Substitutions in a Minibinder Against Ribonuclease VapC

The target is the bacterial ribonuclease VapC.

Target sequence: MVAARYLLDTNVLSEPIRPQPNAALMRRLDAHQERIATASIVIHELTYGLERLPPSRKRRLIEAYLDELLASSLRVFPYDTEAARWHARERARLERAGLTPSYRGAEIAAIARTRNLVLVTANVADFQQISGLEIESWLQE

Starting binder sequence: SEAEELLAIARRIFAEHGLAGVEVTVTRMGFPFARSSSPSGEPTDDELEAQAEATREVMRRARARR

A model of the two together, with the target as the first chain:
């Protein structure tokens, strides 16, 4: 089994079911399929989004995708004790510096940081405050 | 090949929903998708149904081959 390299946020993991998926991002997902992972908080967000939807054809598509994704070999990393402790320390550091970190962004970042993964996101600016985090956007090239 | 087989399955499913003319692709992970034919870019009901069915069938088959 090849080691995970890339941790995908919710928006990146959801790209295949968007009405018009970004072609560069889809190529990167395909090229790196053996090295991608996501986080339990992303599964939380996808499941919550699904459960809020009334019965609809769109809901059935999202449900189909999530079901098959969870049945696959996709690695899902937990928000464990190491990530939580790092998160708390980083949150305190940012607050002392006068910054207001996003709670959900900080959890995904903590998982990526403590597991030495590259966070893949379209929202690079949201994570620039976080020390030592490798970030990639797959929206280009 | 496996890629050609998965694509053929996805295209057949879209055709069964009246969407034979829609351009369909499948990633190596087995994600079938199609660009919406509607002017707004928002998928039609038939496109959503076809994509949901193709997602379950194609992703399951791709997973079984690994």

Every structure and binding effect described here comes from computation rather than measurement.

1. What does the substitution D45->Y, in the binder's second helix, do to the starting design? It is predicted to diminish binding sharply. D45 lies against the target's R57 and forms a salt bridge with it, whereas the tyrosine variant cannot be placed reliably on the target. Losing the charge pair is a likely cause. The starting design remains the incumbent, the best so far and the basis for the next trial.

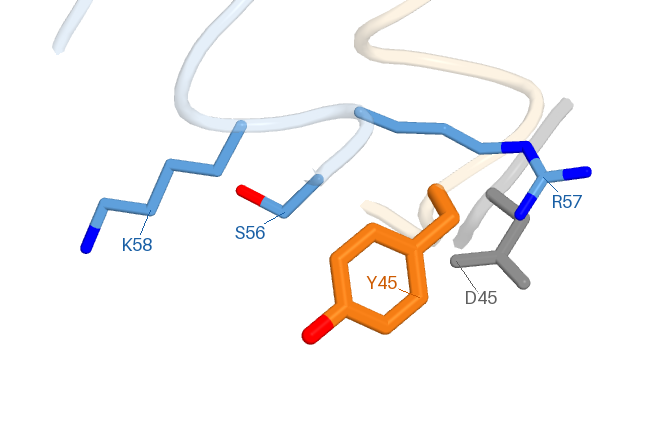
D45->Y is laid onto the earlier pose near target S56, R57 and K58, with the old side chain gray, the new one orange and target residues blue. Throughout, dashed lines are the polar contacts of just the one model drawn; only those that persist from model to model count as bonds in the text.

2. How does Q51->V, farther along the same helix, compare? It scores far below the incumbent. Q51 rests on the target's L61, and with valine there is no dependable model of the complex. Valine might seem a natural partner for leucine, but it is short and branches close to the backbone, so it may both reach less well and suit the helix less.

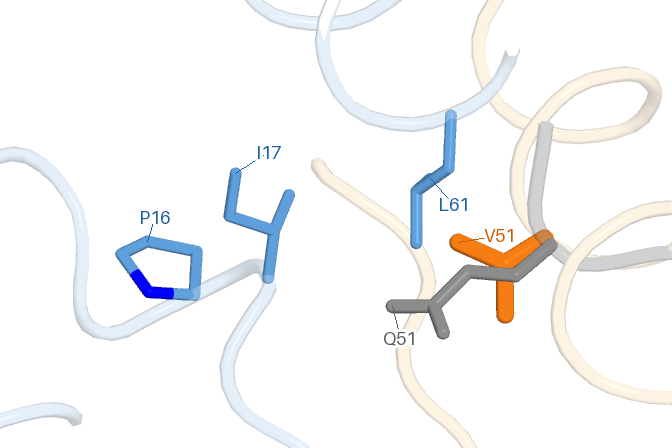
Q51->V is overlaid on the earlier pose beside target P16, I17 and L61.

3. What happens with D45->L in the second helix? The result is a much poorer predicted binder, with no trustworthy docked arrangement. Leucine is close to aspartate in shape and is comfortable in helices, but it cannot form the salt bridge to target R57. Together with the tyrosine result, this suggests that the negative charge is what matters.

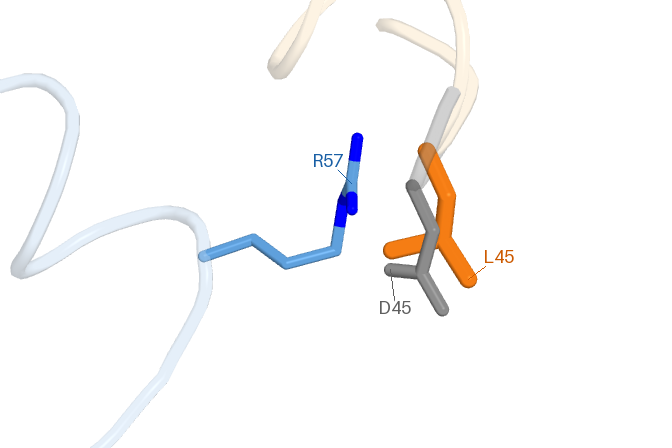
D45->L is shown with target R57.

4. How do G41->K in a loop and E49->H and Q51->V in the second helix fare together? They score far below the incumbent, and the binder's placement becomes uncertain. G41 only grazes target P19 and Q20, while E49 forms salt bridges with target R57 and R60 that a mostly neutral histidine is unlikely to replace. However, Q51->V is very damaging alone, so the cost of the other substitutions is unknown.

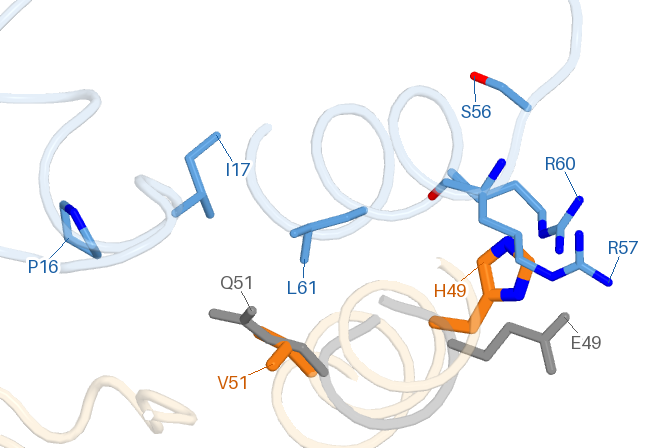
E49->H and Q51->V are laid onto the earlier pose near target I17, R57, R60 and L61.

5. What is the effect of Q51->H in the second helix? It is predicted to boost binding, and the variant becomes the incumbent. H51 keeps the contact with target L61 and also reaches target I17, plausibly because its flat ring offers these aliphatic side chains a broader face. Elsewhere, binder S36 gains a backbone-to-backbone hydrogen bond with target P19, while binder F31 loses touch with target Y65.

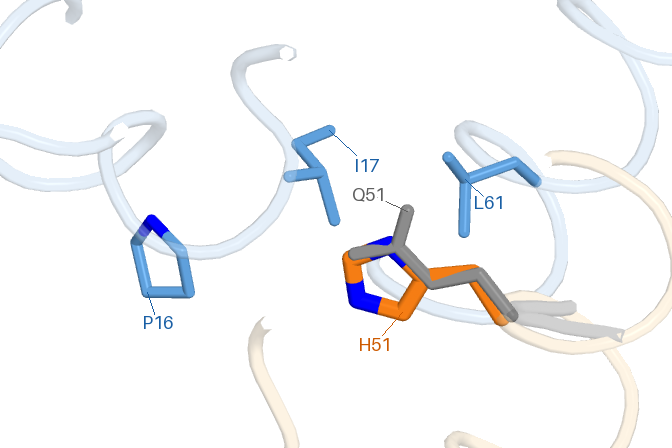
Q51->H appears beside target P16, I17 and L61.

6. Where does a variant with F33->M in the second strand and H51->I and R63->T in the second helix rank? It scores far below the incumbent and yields no reliable complex. Before the change, F33 touches target P16, P21 and M26, H51 touches target I17 and L61, and R63 pairs with target E68. Both rings and a positive charge disappear at once, so the blame cannot be assigned.

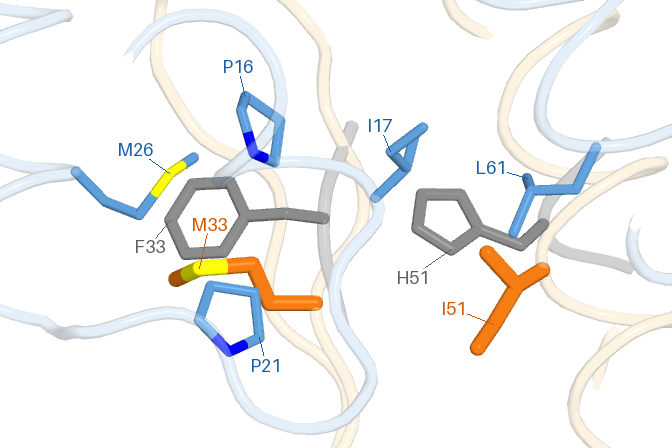
F33->M and H51->I are shown with target P16, I17, P21, M26 and L61.

7. What follows from M29->Q in a loop, with H51->W and M59->T in the second helix? Predicted binding is greatly diminished, and the model settles on no convincing placement. In the incumbent, M29 lies against target Q33 and I36, and M59 against target Y65 and E68. Polar replacements may suit those spots badly, or tryptophan may crowd target I17 and L61, but this trial cannot tell these possibilities apart.

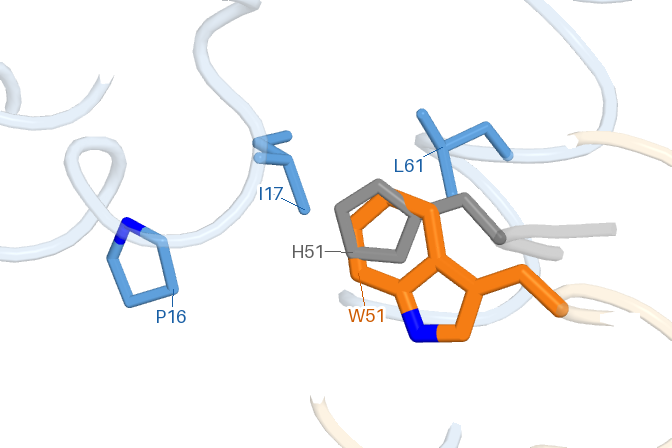
H51->W is drawn near target P16, I17 and L61.

8. How does M59->N, in the second helix, perform by itself? It gives a far poorer predicted binder. The methionine lies along target Y65 and E68, while the asparagine variant has no dependable bound structure. An amide gives up hydrogen bonds to water when it is buried, and this site may offer nothing in return.

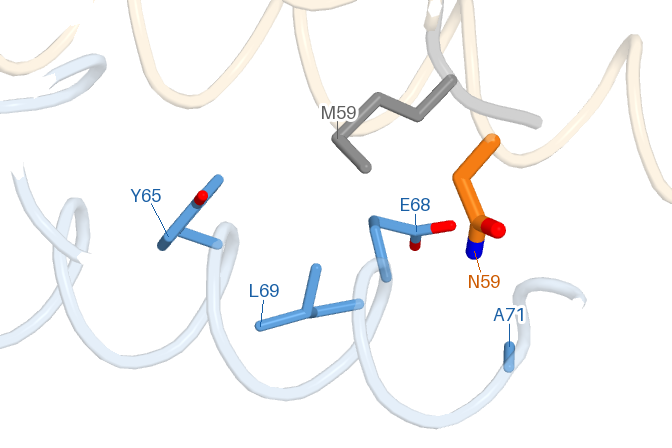
M59->N is overlaid on the earlier pose near target Y65, E68, L69 and A71.

9. And M59->H at the same position? It also scores far below the incumbent, with a placement too uncertain to show new contacts. A rigid, polar ring may fit poorly where methionine meets target Y65 and E68. The benefit of histidine at binder position 51 evidently depends on its surroundings.

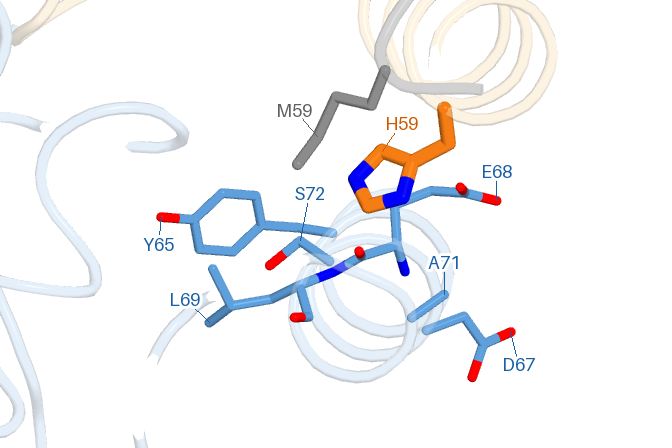
M59->H is laid onto the earlier pose among target Y65, D67, E68, L69, A71 and S72.

10. What about M59->Q? This too is predicted to diminish binding greatly, and no credible complex emerges. Glutamine has roughly the length and flexibility of methionine, so reach alone is an unlikely explanation. The shared feature of asparagine, histidine and glutamine is polarity, which seems unwelcome at this spot beside target Y65.

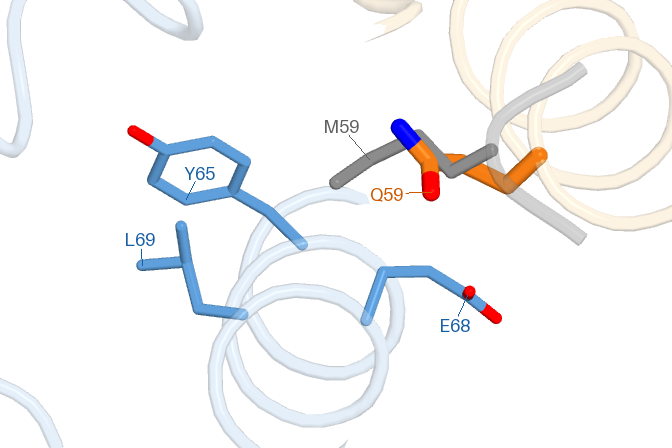
M59->Q is shown with target Y65, E68 and L69.

11. How does the design respond to F33->V in the second strand, with T55->L and R56->T in the second helix? It becomes a better predicted binder, and all three substitutions pass into the incumbent. V33 keeps target P16 and P21 but gives up target M26. L55 meets target A64 and Y65 as threonine does, while T56 loses the salt bridges to target D67 and E68. Binder F31 also gains contact with target Y65 and E68. Better nonpolar packing may outweigh the lost charge pairs, though no substitution is isolated here.

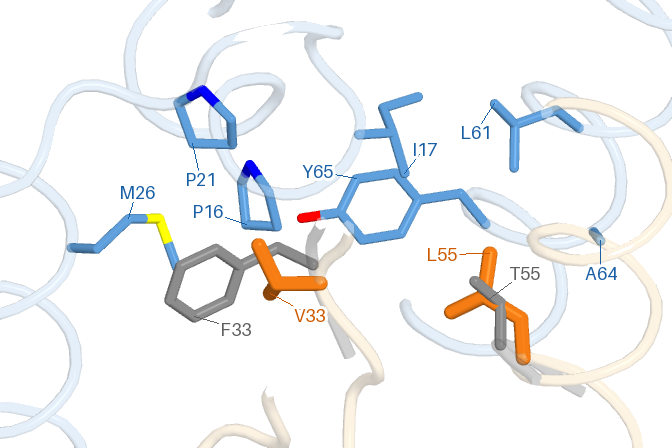
T55->L and F33->V appear with target P16, P21, M26, A64 and Y65.

12. What does F31->N do in the second strand? The variant scores far below the incumbent. The phenyl ring sits against target Y65, E68 and L69, and with asparagine the binder cannot be positioned with any certainty. A small polar amide is probably a poor cover for this largely hydrophobic patch of target helix.

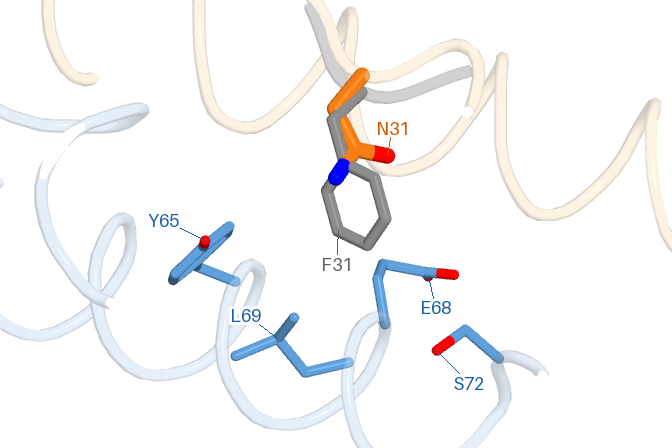
F31->N is overlaid on the earlier pose beside target Y65, E68, L69 and S72.

13. How does A34->F, also in the second strand, turn out? It makes a much poorer predicted binder. A34 only skims target R18, P19 and P21, and the larger F34 still only skims target P19 and Q20. The binder shifts, and its R28 loses hydrogen bonding to target D30. The ring seems to displace the binder without finding a pocket of its own.

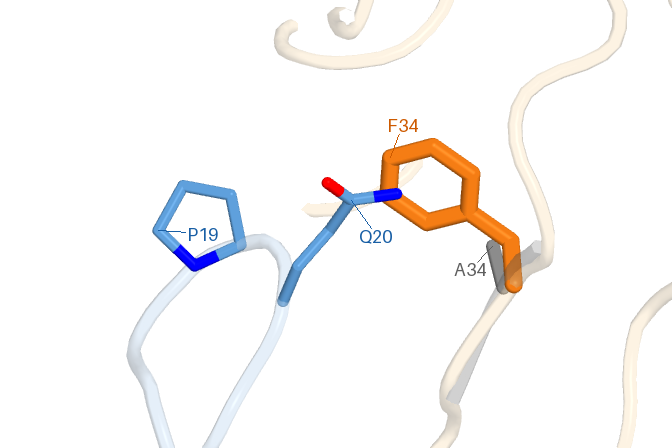
A34->F is shown near target P19 and Q20, with the old binder laid onto the new pose.

14. What comes of P43->F, in the loop before the second helix? It scores above the incumbent and is carried forward. Proline touches only target P19, whereas phenylalanine spreads across target I17, R18, P19 and L61. The ring probably helps by covering nonpolar surface between a target loop and a target helix, extending a contact that already exists.

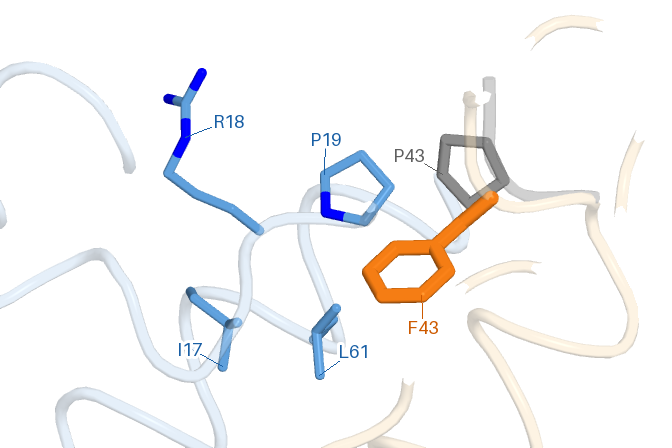
P43->F is drawn with target I17, R18, P19 and L61.

15. How does R63->H, late in the second helix, compare? It is predicted to diminish binding severely. R63 forms a salt bridge with target E68 and leans on target A71, while H63 makes only a hydrogen bond to that glutamate. The binder moves, and its R35 and S36 lose hydrogen bonds to target Q20 and P19. Arginine's length and charge may help hold the whole interface in register.

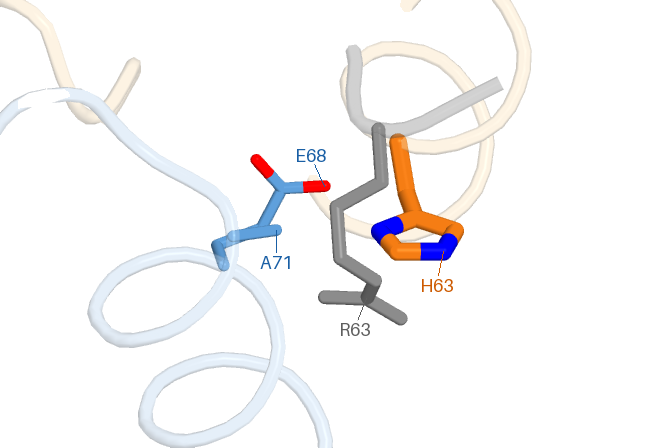
R63->H appears beside target E68 and A71, with the old binder laid onto the new pose.

16. What is the combined effect of F31->L and P32->D in the second strand and D45->T in the second helix? The variant scores far below the incumbent. F31 covers target Y65, E68 and L69, P32 brushes target P16, and D45 pairs with target R57. None of the replacements keeps a consistent contact, and the binder changes position. Losing D45 fits the earlier failures there, but the other substitutions may contribute.

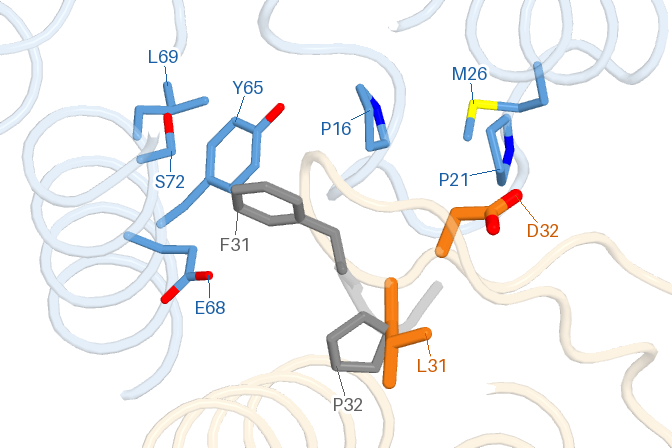
F31->L and P32->D are shown with target P16, P21, Y65, E68 and L69.

17. Suppose F31->L comes instead with L48->Y and L55->H in the second helix: what then? This is a poorer predicted binder than the incumbent. L31 trades target L69 for target P16, and Y48 keeps leucine's contacts with target R57, K58 and L61. H55 extends from target Y65 to target I17, A64 and E68, hydrogen bonding to the last. Meanwhile, binder R63 loses its salt bridge to target E68. That loss may offset the gains, but the contacts do not clearly explain the result.

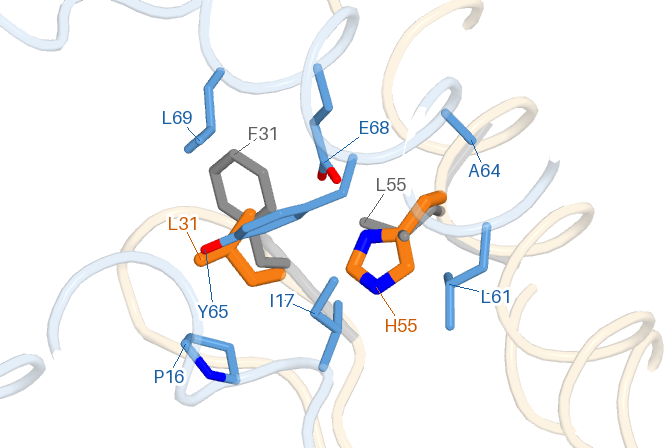
L55->H and F31->L are drawn among target P16, I17, A64, Y65, E68 and L69.

18. What happens when L55->T alone restores the starting residue in the second helix? The variant scores below the incumbent. L55 rests on target Y65, whereas T55 meets target L61 in a shifted pose, and binder F31 loses target E68 and L69. In this background, the larger nonpolar leucine appears to help keep the binder seated.

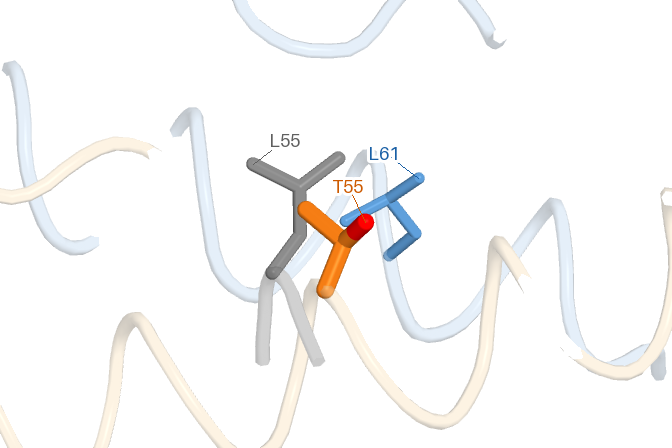
L55->T is shown by target L61, with the old binder laid onto the new pose.

19. How does L55->T fare alongside T56->R and M59->A, all in the second helix? The combination is predicted to boost binding and becomes the incumbent. T55 touches target A64 in place of Y65. Where T56 hardly reaches the target, R56 lies on target A64 and forms salt bridges with target D67 and E68. A59 keeps methionine's contact with target E68. Since L55->T alone is unfavorable, the gain presumably involves the restored charge pairs, the small nonpolar alanine, or both.

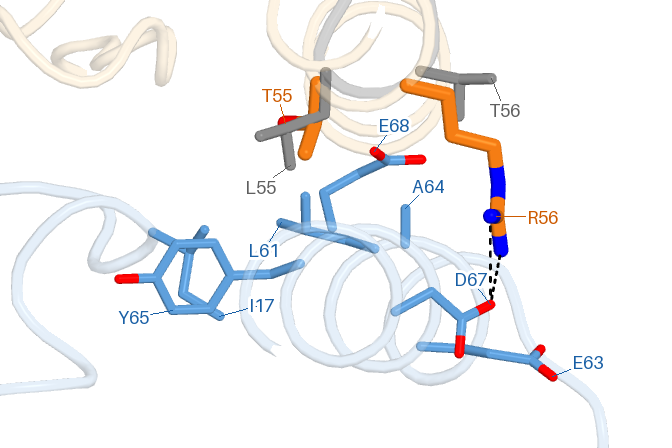
L55->T and T56->R appear with target L61, A64, Y65, D67 and E68.

The best design overall is that of trial 19, which scores far above the start and differs from it by F33->V, P43->F, Q51->H and M59->A.

Final binder sequence: SEAEELLAIARRIFAEHGLAGVEVTVTRMGFPVARSSSPSGEFTDDELEAHAEATREVARRARARR

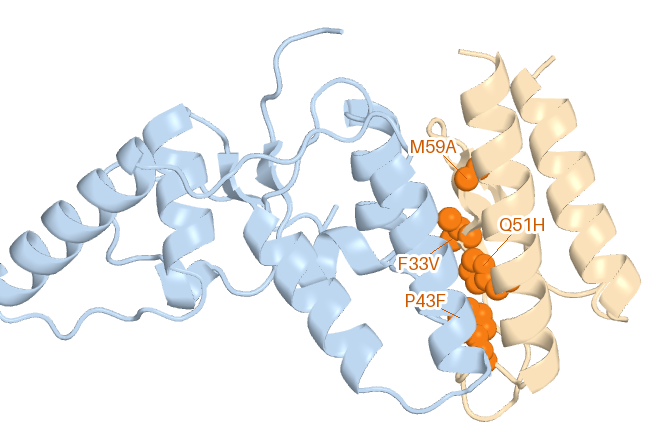
The whole final complex is shown with the target pale blue, the binder pale orange and the side chains that differ from the start as orange spheres.

The predictions favor a binder that covers VapC's nonpolar patches and matches the charges around them. On the binder's second helix, acidic D45 and E49 face target R57, with E49 also reaching target R60. Basic R56 and R63 face target E68, with R56 also reaching target D67. Single substitutions support D45 and R63 most directly, while R56 can be lost in a combination that still improves.

For packing, the predictions favor rings at three binder positions: F31 against target Y65 and L69, F43 between target P19 and L61, and H51 on target L61. Binder L48 and A52 surround the same target leucine, and valine is enough at binder position 33, beside target P16 and P21. Binder position 55 depends on context: leucine is preferred alongside T56 and M59, but threonine serves alongside R56 and A59. Position 59 appears to need a nonpolar side chain, though not necessarily a large one.

The changes to avoid, by these predictions, are neutralizing binder D45 or R63, putting polar side chains at 31 or 59, placing valine at 51, and adding a bulky ring at 34. Several poorer variants also shift the binder and break hydrogen bonds made by its R28, R35 or S36, so a new side chain is best judged by its effect on the whole interface as well as by its own contacts.